The starting design was a 68-residue helical minibinder that laid its second and third helices against strands and loops of a cupin domain-containing protein from a Saprospiraceae bacterium. The structures and binding outcomes described here all came from computational prediction, with no lab measurement.

Target sequence: MNVIIHEINEKLKTSDHPVARIFYKSGDSKILLIGFLKGMTLAQHKTHVPAMLVVLSGEVKYIQENKILVLHKYDSQDIPLEVKHEVFAEADSLCMLIKC

Starting binder: SRKRAKKARIARIRAKLRALKRRVQAQPGANIEILNQIDFALSLVDEDPDMAEIILESLRENGIANLD

Backbone model:
Amino acid sequence: MNVIIHEINEKLKTSDHPVARIFYKSGDSKILLIGFLKGMTLAQHKTHVPAMLVVLSGEVKYIQENKILVLHKYDSQDIPLEVKHEVFAEADSLCMLIKC
Amino acid sequence: SRKRAKKARIARIRAKLRALKRRVQAQPGANIEILNQIDFALSLVDEDPDMAEIILESLRENGIANLD
Repeated sequence: MNVIIHEINEKLKTSDHPVARIFYKSGDSKILLIGFLKGMTLAQHKTHVPAMLVVLSGEVKYIQENKILVLHKYDSQDIPLEVKHEVFAEADSLCMLIKC
Repeated sequence: SRKRAKKARIARIRAKLRALKRRVQAQPGANIEILNQIDFALSLVDEDPDMAEIILESLRENGIANLD
């Protein structure tokens, strides 16, 4: 089991919020892993760089002003610059946030 | 140095988040979801200060600024 995923899962046992860790970083590019328990929310915010959300396990709702999408394992969603969005965990989930 | 500047930026973001947390906690019926958002940003600030700052900006835009 990946050490970062293990750390996220352990921290989630005592967390009231999602748990995020840098999985990979090189230059200006970052990949975050974000763990959720069912019902947790990554609250509404904008990104200042292009990003992509990828669901590695579980199920999340991606919410932005004009659309709501349910994302399942291995689904991906581009996150446009300067658009407010929110992520809600419909189940215990692990997501990857890719910023380039 | 860049390393000293980065530490200073992280400290400023952390201080702003802590001050915001204290203001939210001081209100009657403190909003637990806002407190959770602040705590998430605090938990991330050392690893991804850009994202912690984005969350802080979002909190200021969405209604915490109306408390100023």

On the binder's helix 2, Phe40 rested against the target's His17, Pro18, Ala20 and Leu42. Nearby, the binder's Asp48 and Asp50 paired with target lysines, while helix 3 ran past the target's His45 and His48. Each candidate added substitutions to the parent, the best design up to that point.

The first candidate, F40D/E47I/N62L, scored far below the parent. The model could not place it confidently, so any explanation rests on the parent's contacts. Asp40 put a charge where an aromatic ring had covered a largely nonpolar patch, and Ile47 could not repeat the glutamate's hydrogen bond to the backbone of target Ile22. Either may have been costly.

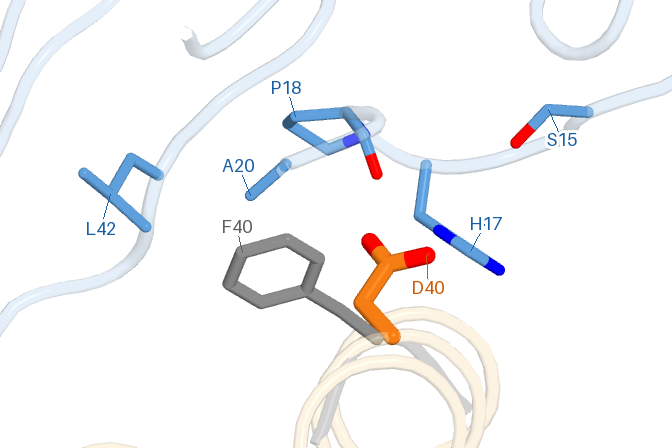
F40D overlaid on the parent's pose near target His17, Pro18, Ala20 and Leu42, with the old side chain gray, the new one orange and target residues blue. Each close-up shows one of several predicted models, with close polar atoms joined by dashes; a bond that most other predictions lack is treated as absent in the text.

With Q37L/E57D/N62G, computed binding went down sharply, and no reliable pose emerged. In the parent, Gln37 had leaned on target Ala43 and Glu57 had hydrogen-bonded to target His48. The shorter aspartate may have fallen out of reach, while glycine at 62 could have loosened helix 3.

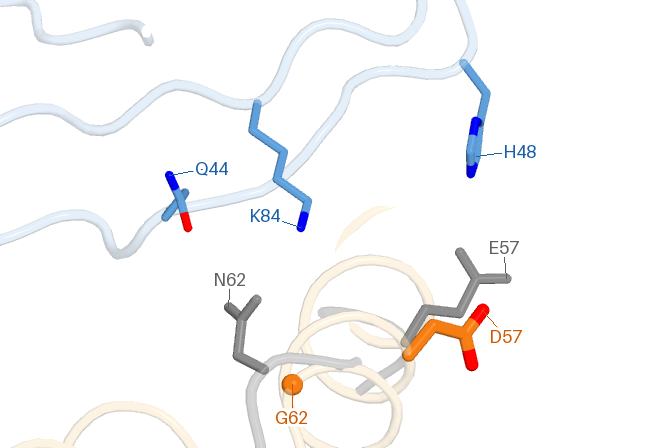
N62G and E57D on the parent's pose, with target Gln44, His48 and Lys84.

E47W/D48F was predicted to bind much worse. Two acids became bulky aromatics, including the loop residue Asp48, which had formed salt bridges with target Lys30 and Lys99. The new arrangement was uncertain, but lost charge pairing and crowding were both plausible causes.

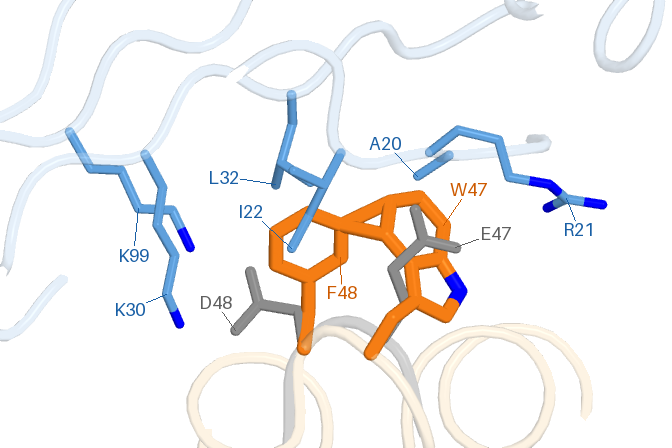
D48F and E47W on the parent's pose, beside target Arg21, Ile22, Lys30 and Lys99.

L44H/E47Y/E61N was far less likely to bind, by the model, and found no dependable placement. Leu44 had only grazed target Ala20, as Glu61 had target Lys46. Glu47 had been more involved, lying against target Arg21 and Ile22, so its replacement was a suspect, though a polar histidine at 44 may also have hurt.

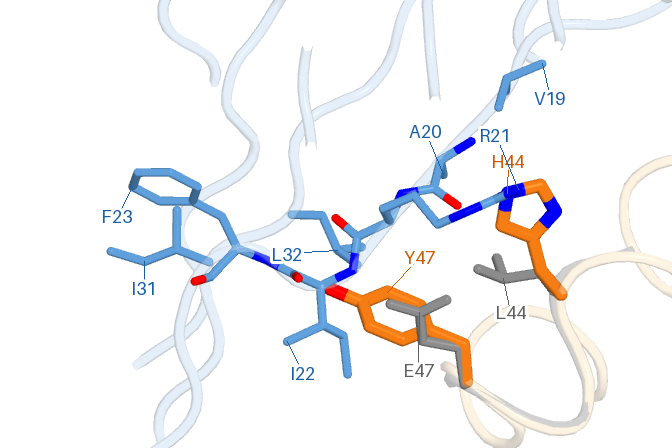
E47Y and L44H on the parent's pose, near target Ala20, Arg21, Ile22 and Leu32.

For N36K/S58N, predicted binding was improved, and this candidate became the parent. On helix 2, Lys36 traded the asparagine's hydrogen bond to the backbone of target Asp16 for packing against that residue. Asn58 kept the serine's contact with target His45. A positive charge near Asp16 may have helped, although no salt bridge appeared and the binder's Asp39 now sat close to that same acid.

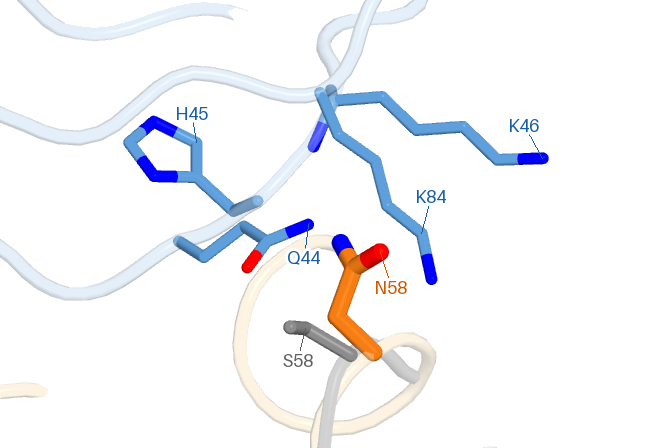
S58N beside target Gln44, His45, Lys46 and Lys84.

L44N/D50Q/E57H scored well below the new parent and could not be positioned with confidence. Neutral Gln50 could not keep the salt bridge to target Lys30, and His57 replaced the partner of target His48. Asn44 also brought a polar group to a spot bordering target Ala20 and Leu32. Their separate costs were unknown.

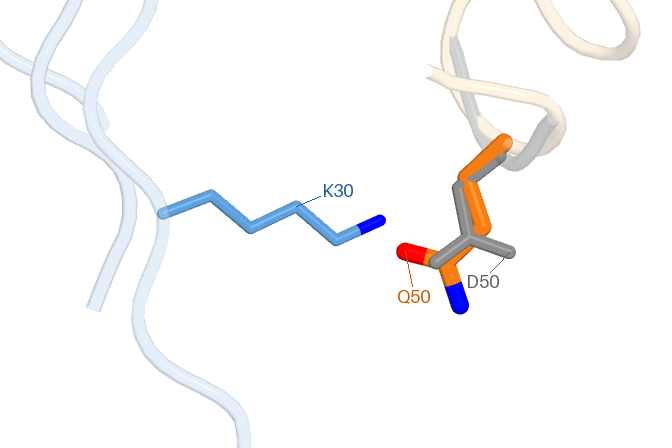
D50Q on the parent's pose, with target Lys30.

Computed binding also fell steeply with D48S/D50A/N62V, leaving no trustworthy pose. Asn62 had scarcely reached target Lys84, so the likelier cause was the removal of both aspartates, which had complemented the target's Lys30 and Lys99.

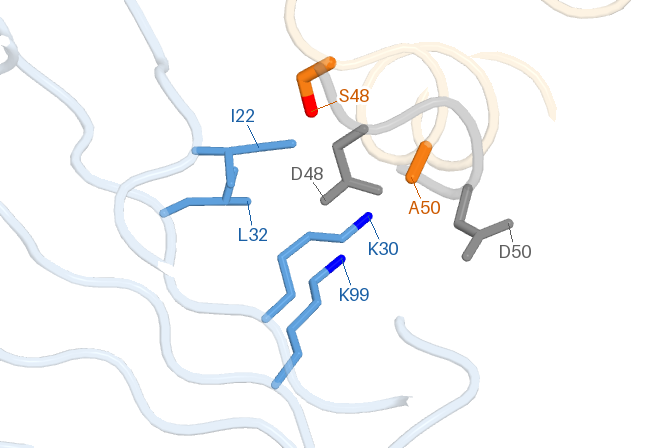
D48S and D50A near target Ile22, Lys30, Leu32 and Lys99.

D39H/F40Y was predicted to bind far worse. His39 removed an acid from the vicinity of target Asp16, and Tyr40 added only a hydroxyl to the ring, yet the model did not settle on a complex. The pocket around target Pro18, Ala20 and Leu42 may have had no room for that polar tip, though the histidine could also have been responsible.

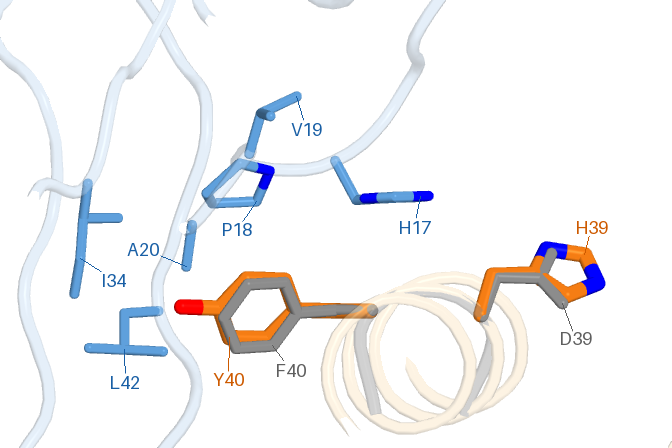
F40Y and D39H on the parent's pose, with target His17, Pro18, Ala20 and Leu42.

With F40I/S43A/E57D, predicted binding was greatly reduced and the pose was unresolved. Isoleucine kept position 40 hydrophobic, but its branched side chain probably could not cover the surface that the flat ring had. Ser43 had only brushed target His17, while shortening Glu57 again put its bond to target His48 at risk.

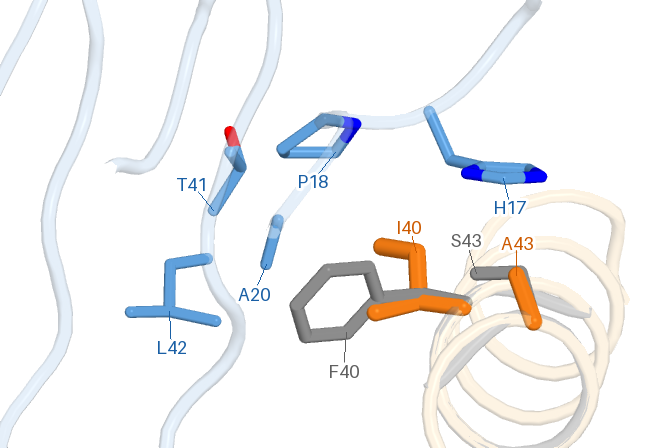
F40I and S43A on the parent's pose, near target His17, Pro18, Ala20 and Leu42.

Q37K/D39N scored below the parent. Locally it looked reasonable: Lys37 still touched target Ala43, and Asn39 turned a like-charge encounter with target Asp16 into a hydrogen bond. Elsewhere, Glu47 and Ile54 gained contacts, but Asp50, Glu57 and Asn58 lost theirs with target Lys30, His48 and His45, respectively. The local repair came with shifts across the interface, which may have outweighed it.

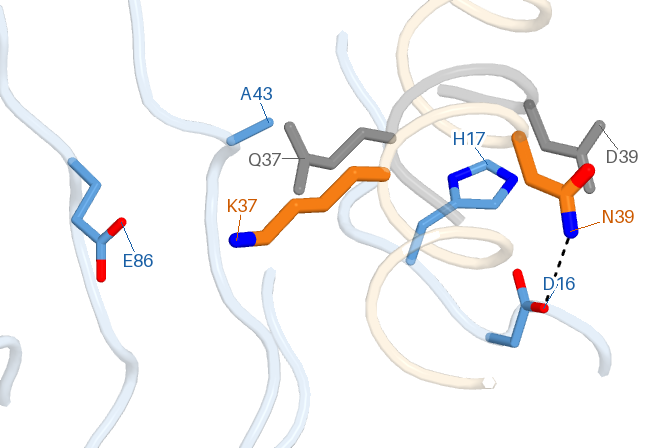
D39N and Q37K with target Asp16, His17 and Ala43.

F40L/E47M/D48A was much less likely to bind, by the model, which gave it no clear position. Leucine replaced the ring over target Pro18 and Leu42, and two acids facing the target's basic residues became nonpolar. Hydrophobic character alone seemed a poor replacement for shape and charge.

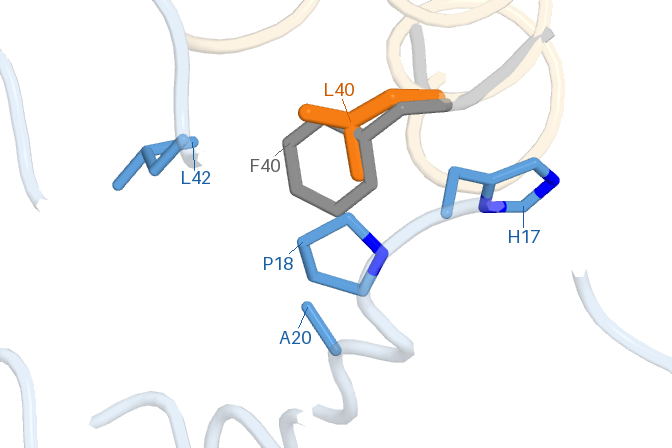
F40L on the parent's pose, against target His17, Pro18, Ala20 and Leu42.

D48F/N58D sent computed binding far down, again without a credible pose. Asp48 had touched target Leu32 as well as pairing with target Lys30 and Lys99, and phenylalanine could offer packing but no charge. Asp58 also placed a new acid beside target His45, so the loss could not be assigned to position 48 alone.

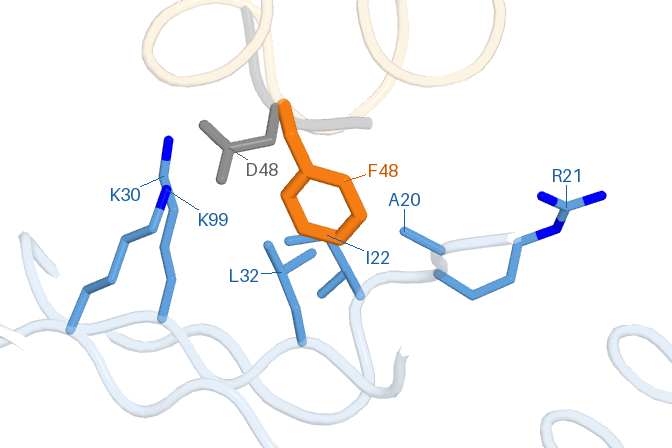
D48F on the parent's pose, among target Ile22, Lys30, Leu32 and Lys99.

K6E/I54S/I55L was predicted to bind far better and became the parent. On helix 3, Ile54 had lain against target His45 and His48, whereas the smaller Ser54 hydrogen-bonded to the backbone of target Lys46. Leu55 reached target Ala43 and His45, where isoleucine had made no lasting contact, and Asn58 now engaged target Gln44. Together, these changes suggested a better fit along this loop.

On helix 1, Glu6 made no persistent contact but removed a positive charge near target Lys25. The gain came even though Asp50 lost its salt bridge, Glu57 its hydrogen bond and Met51 its contact with target Leu42. No single substitution could be given the credit.

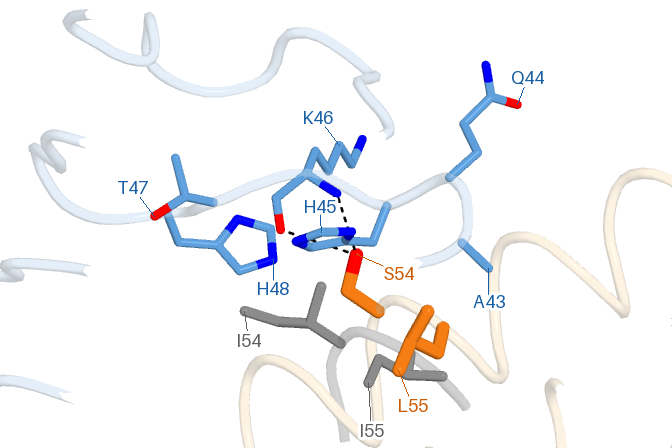
I54S and I55L along target residues Ala43 to His48.

With A30P/N58Q, predicted binding was essentially unchanged, and the parent was kept. The binder's loop position 30 stayed clear of the interface. Gln58 packed against target Gln44 and Lys84 but lacked the asparagine's hydrogen bonds to them, which suggested that those bonds were not indispensable.

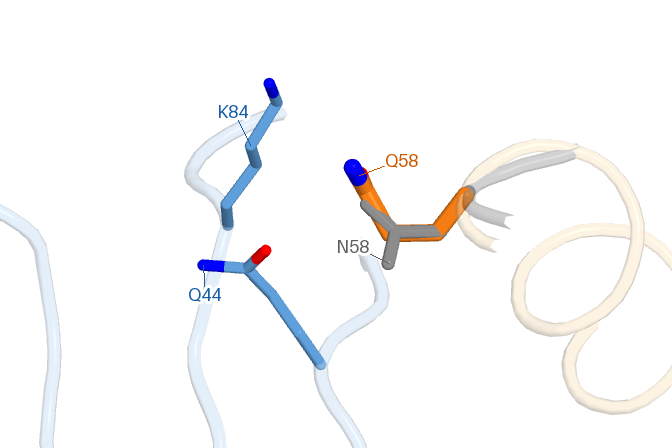
N58Q with target Gln44 and Lys84.

Q37D/A52S/N58Q scored below the parent. Asp37 still touched target Ala43, Ser52 made no consistent contact, and Met51 even gained packing against target Leu42 and Leu97, so the contacts did not explain the drop. Because N58Q had been tolerated in the previous candidate, Q37D or A52S was the likelier cause.

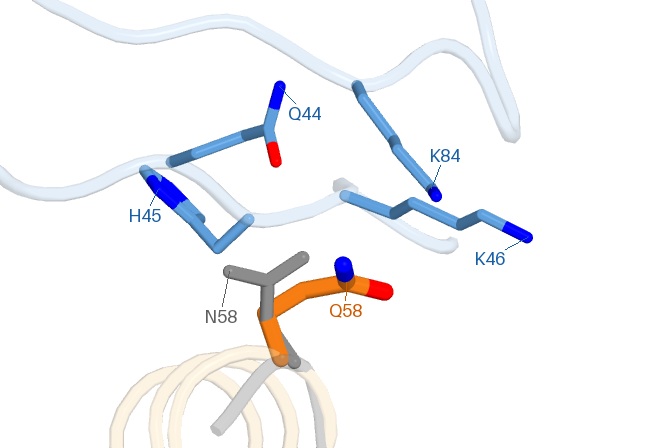
N58Q beside target Gln44, His45, Lys46 and Lys84.

Q37W/S54Y/N58Y was predicted to bind much worse, and its placement was uncertain. Large aromatics replaced polar residues that had sat against target Ala43 and the backbone of target Lys46 and Gln44. They probably crowded a loop that the parent approached closely.

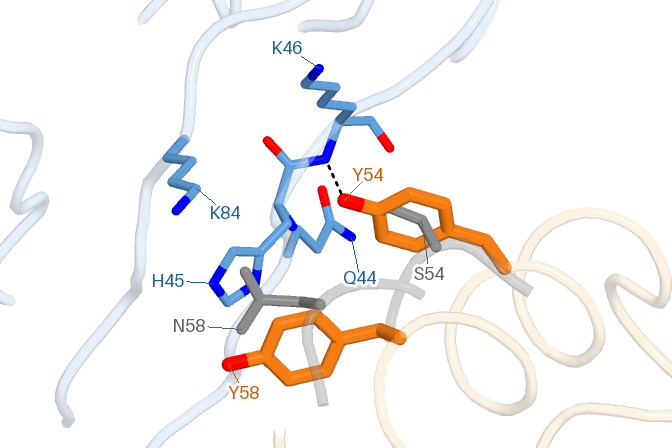
N58Y and S54Y on the parent's pose, near target Gln44, His45, Lys46 and Lys84.

The best design overall carried K6E/N36K/I54S/I55L/S58N. It scored far above the starting design and had a confidently predicted interface.

Final binder: SRKRAEKARIARIRAKLRALKRRVQAQPGANIEILKQIDFALSLVDEDPDMAESLLENLRENGIANLD

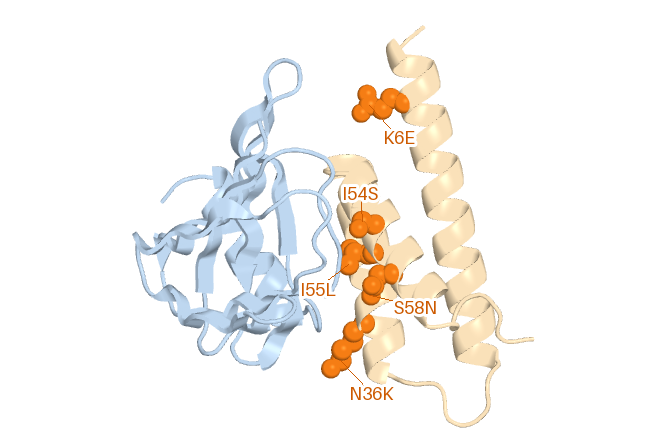
The final complex, with the target pale blue, the binder pale orange and side chains that differ from the start as orange spheres.

The predictions favored a binder with phenylalanine at 40, covering the target's His17, Pro18, Ala20 and Leu42. They also favored keeping Glu47 against target Arg21 and Ile22, and Asp48 paired with target Lys99. Every candidate that altered one of these binder positions scored far lower, although always with other substitutions alongside.

Along the target's loop from Ala43 to Lys46, the preferred combination was a small hydrogen-bonding serine at 54, leucine at 55 for packing, and asparagine or glutamine at 58. Around these, the best design had Lys36 against target Asp16, Gln37 against target Ala43, Met51 against target His45 and Glu61 paired with target Lys84. The predictions argued against stripping the acids that face the target's lysines, and against putting bulky aromatics at 47 and 48 or along the closely fitted loop.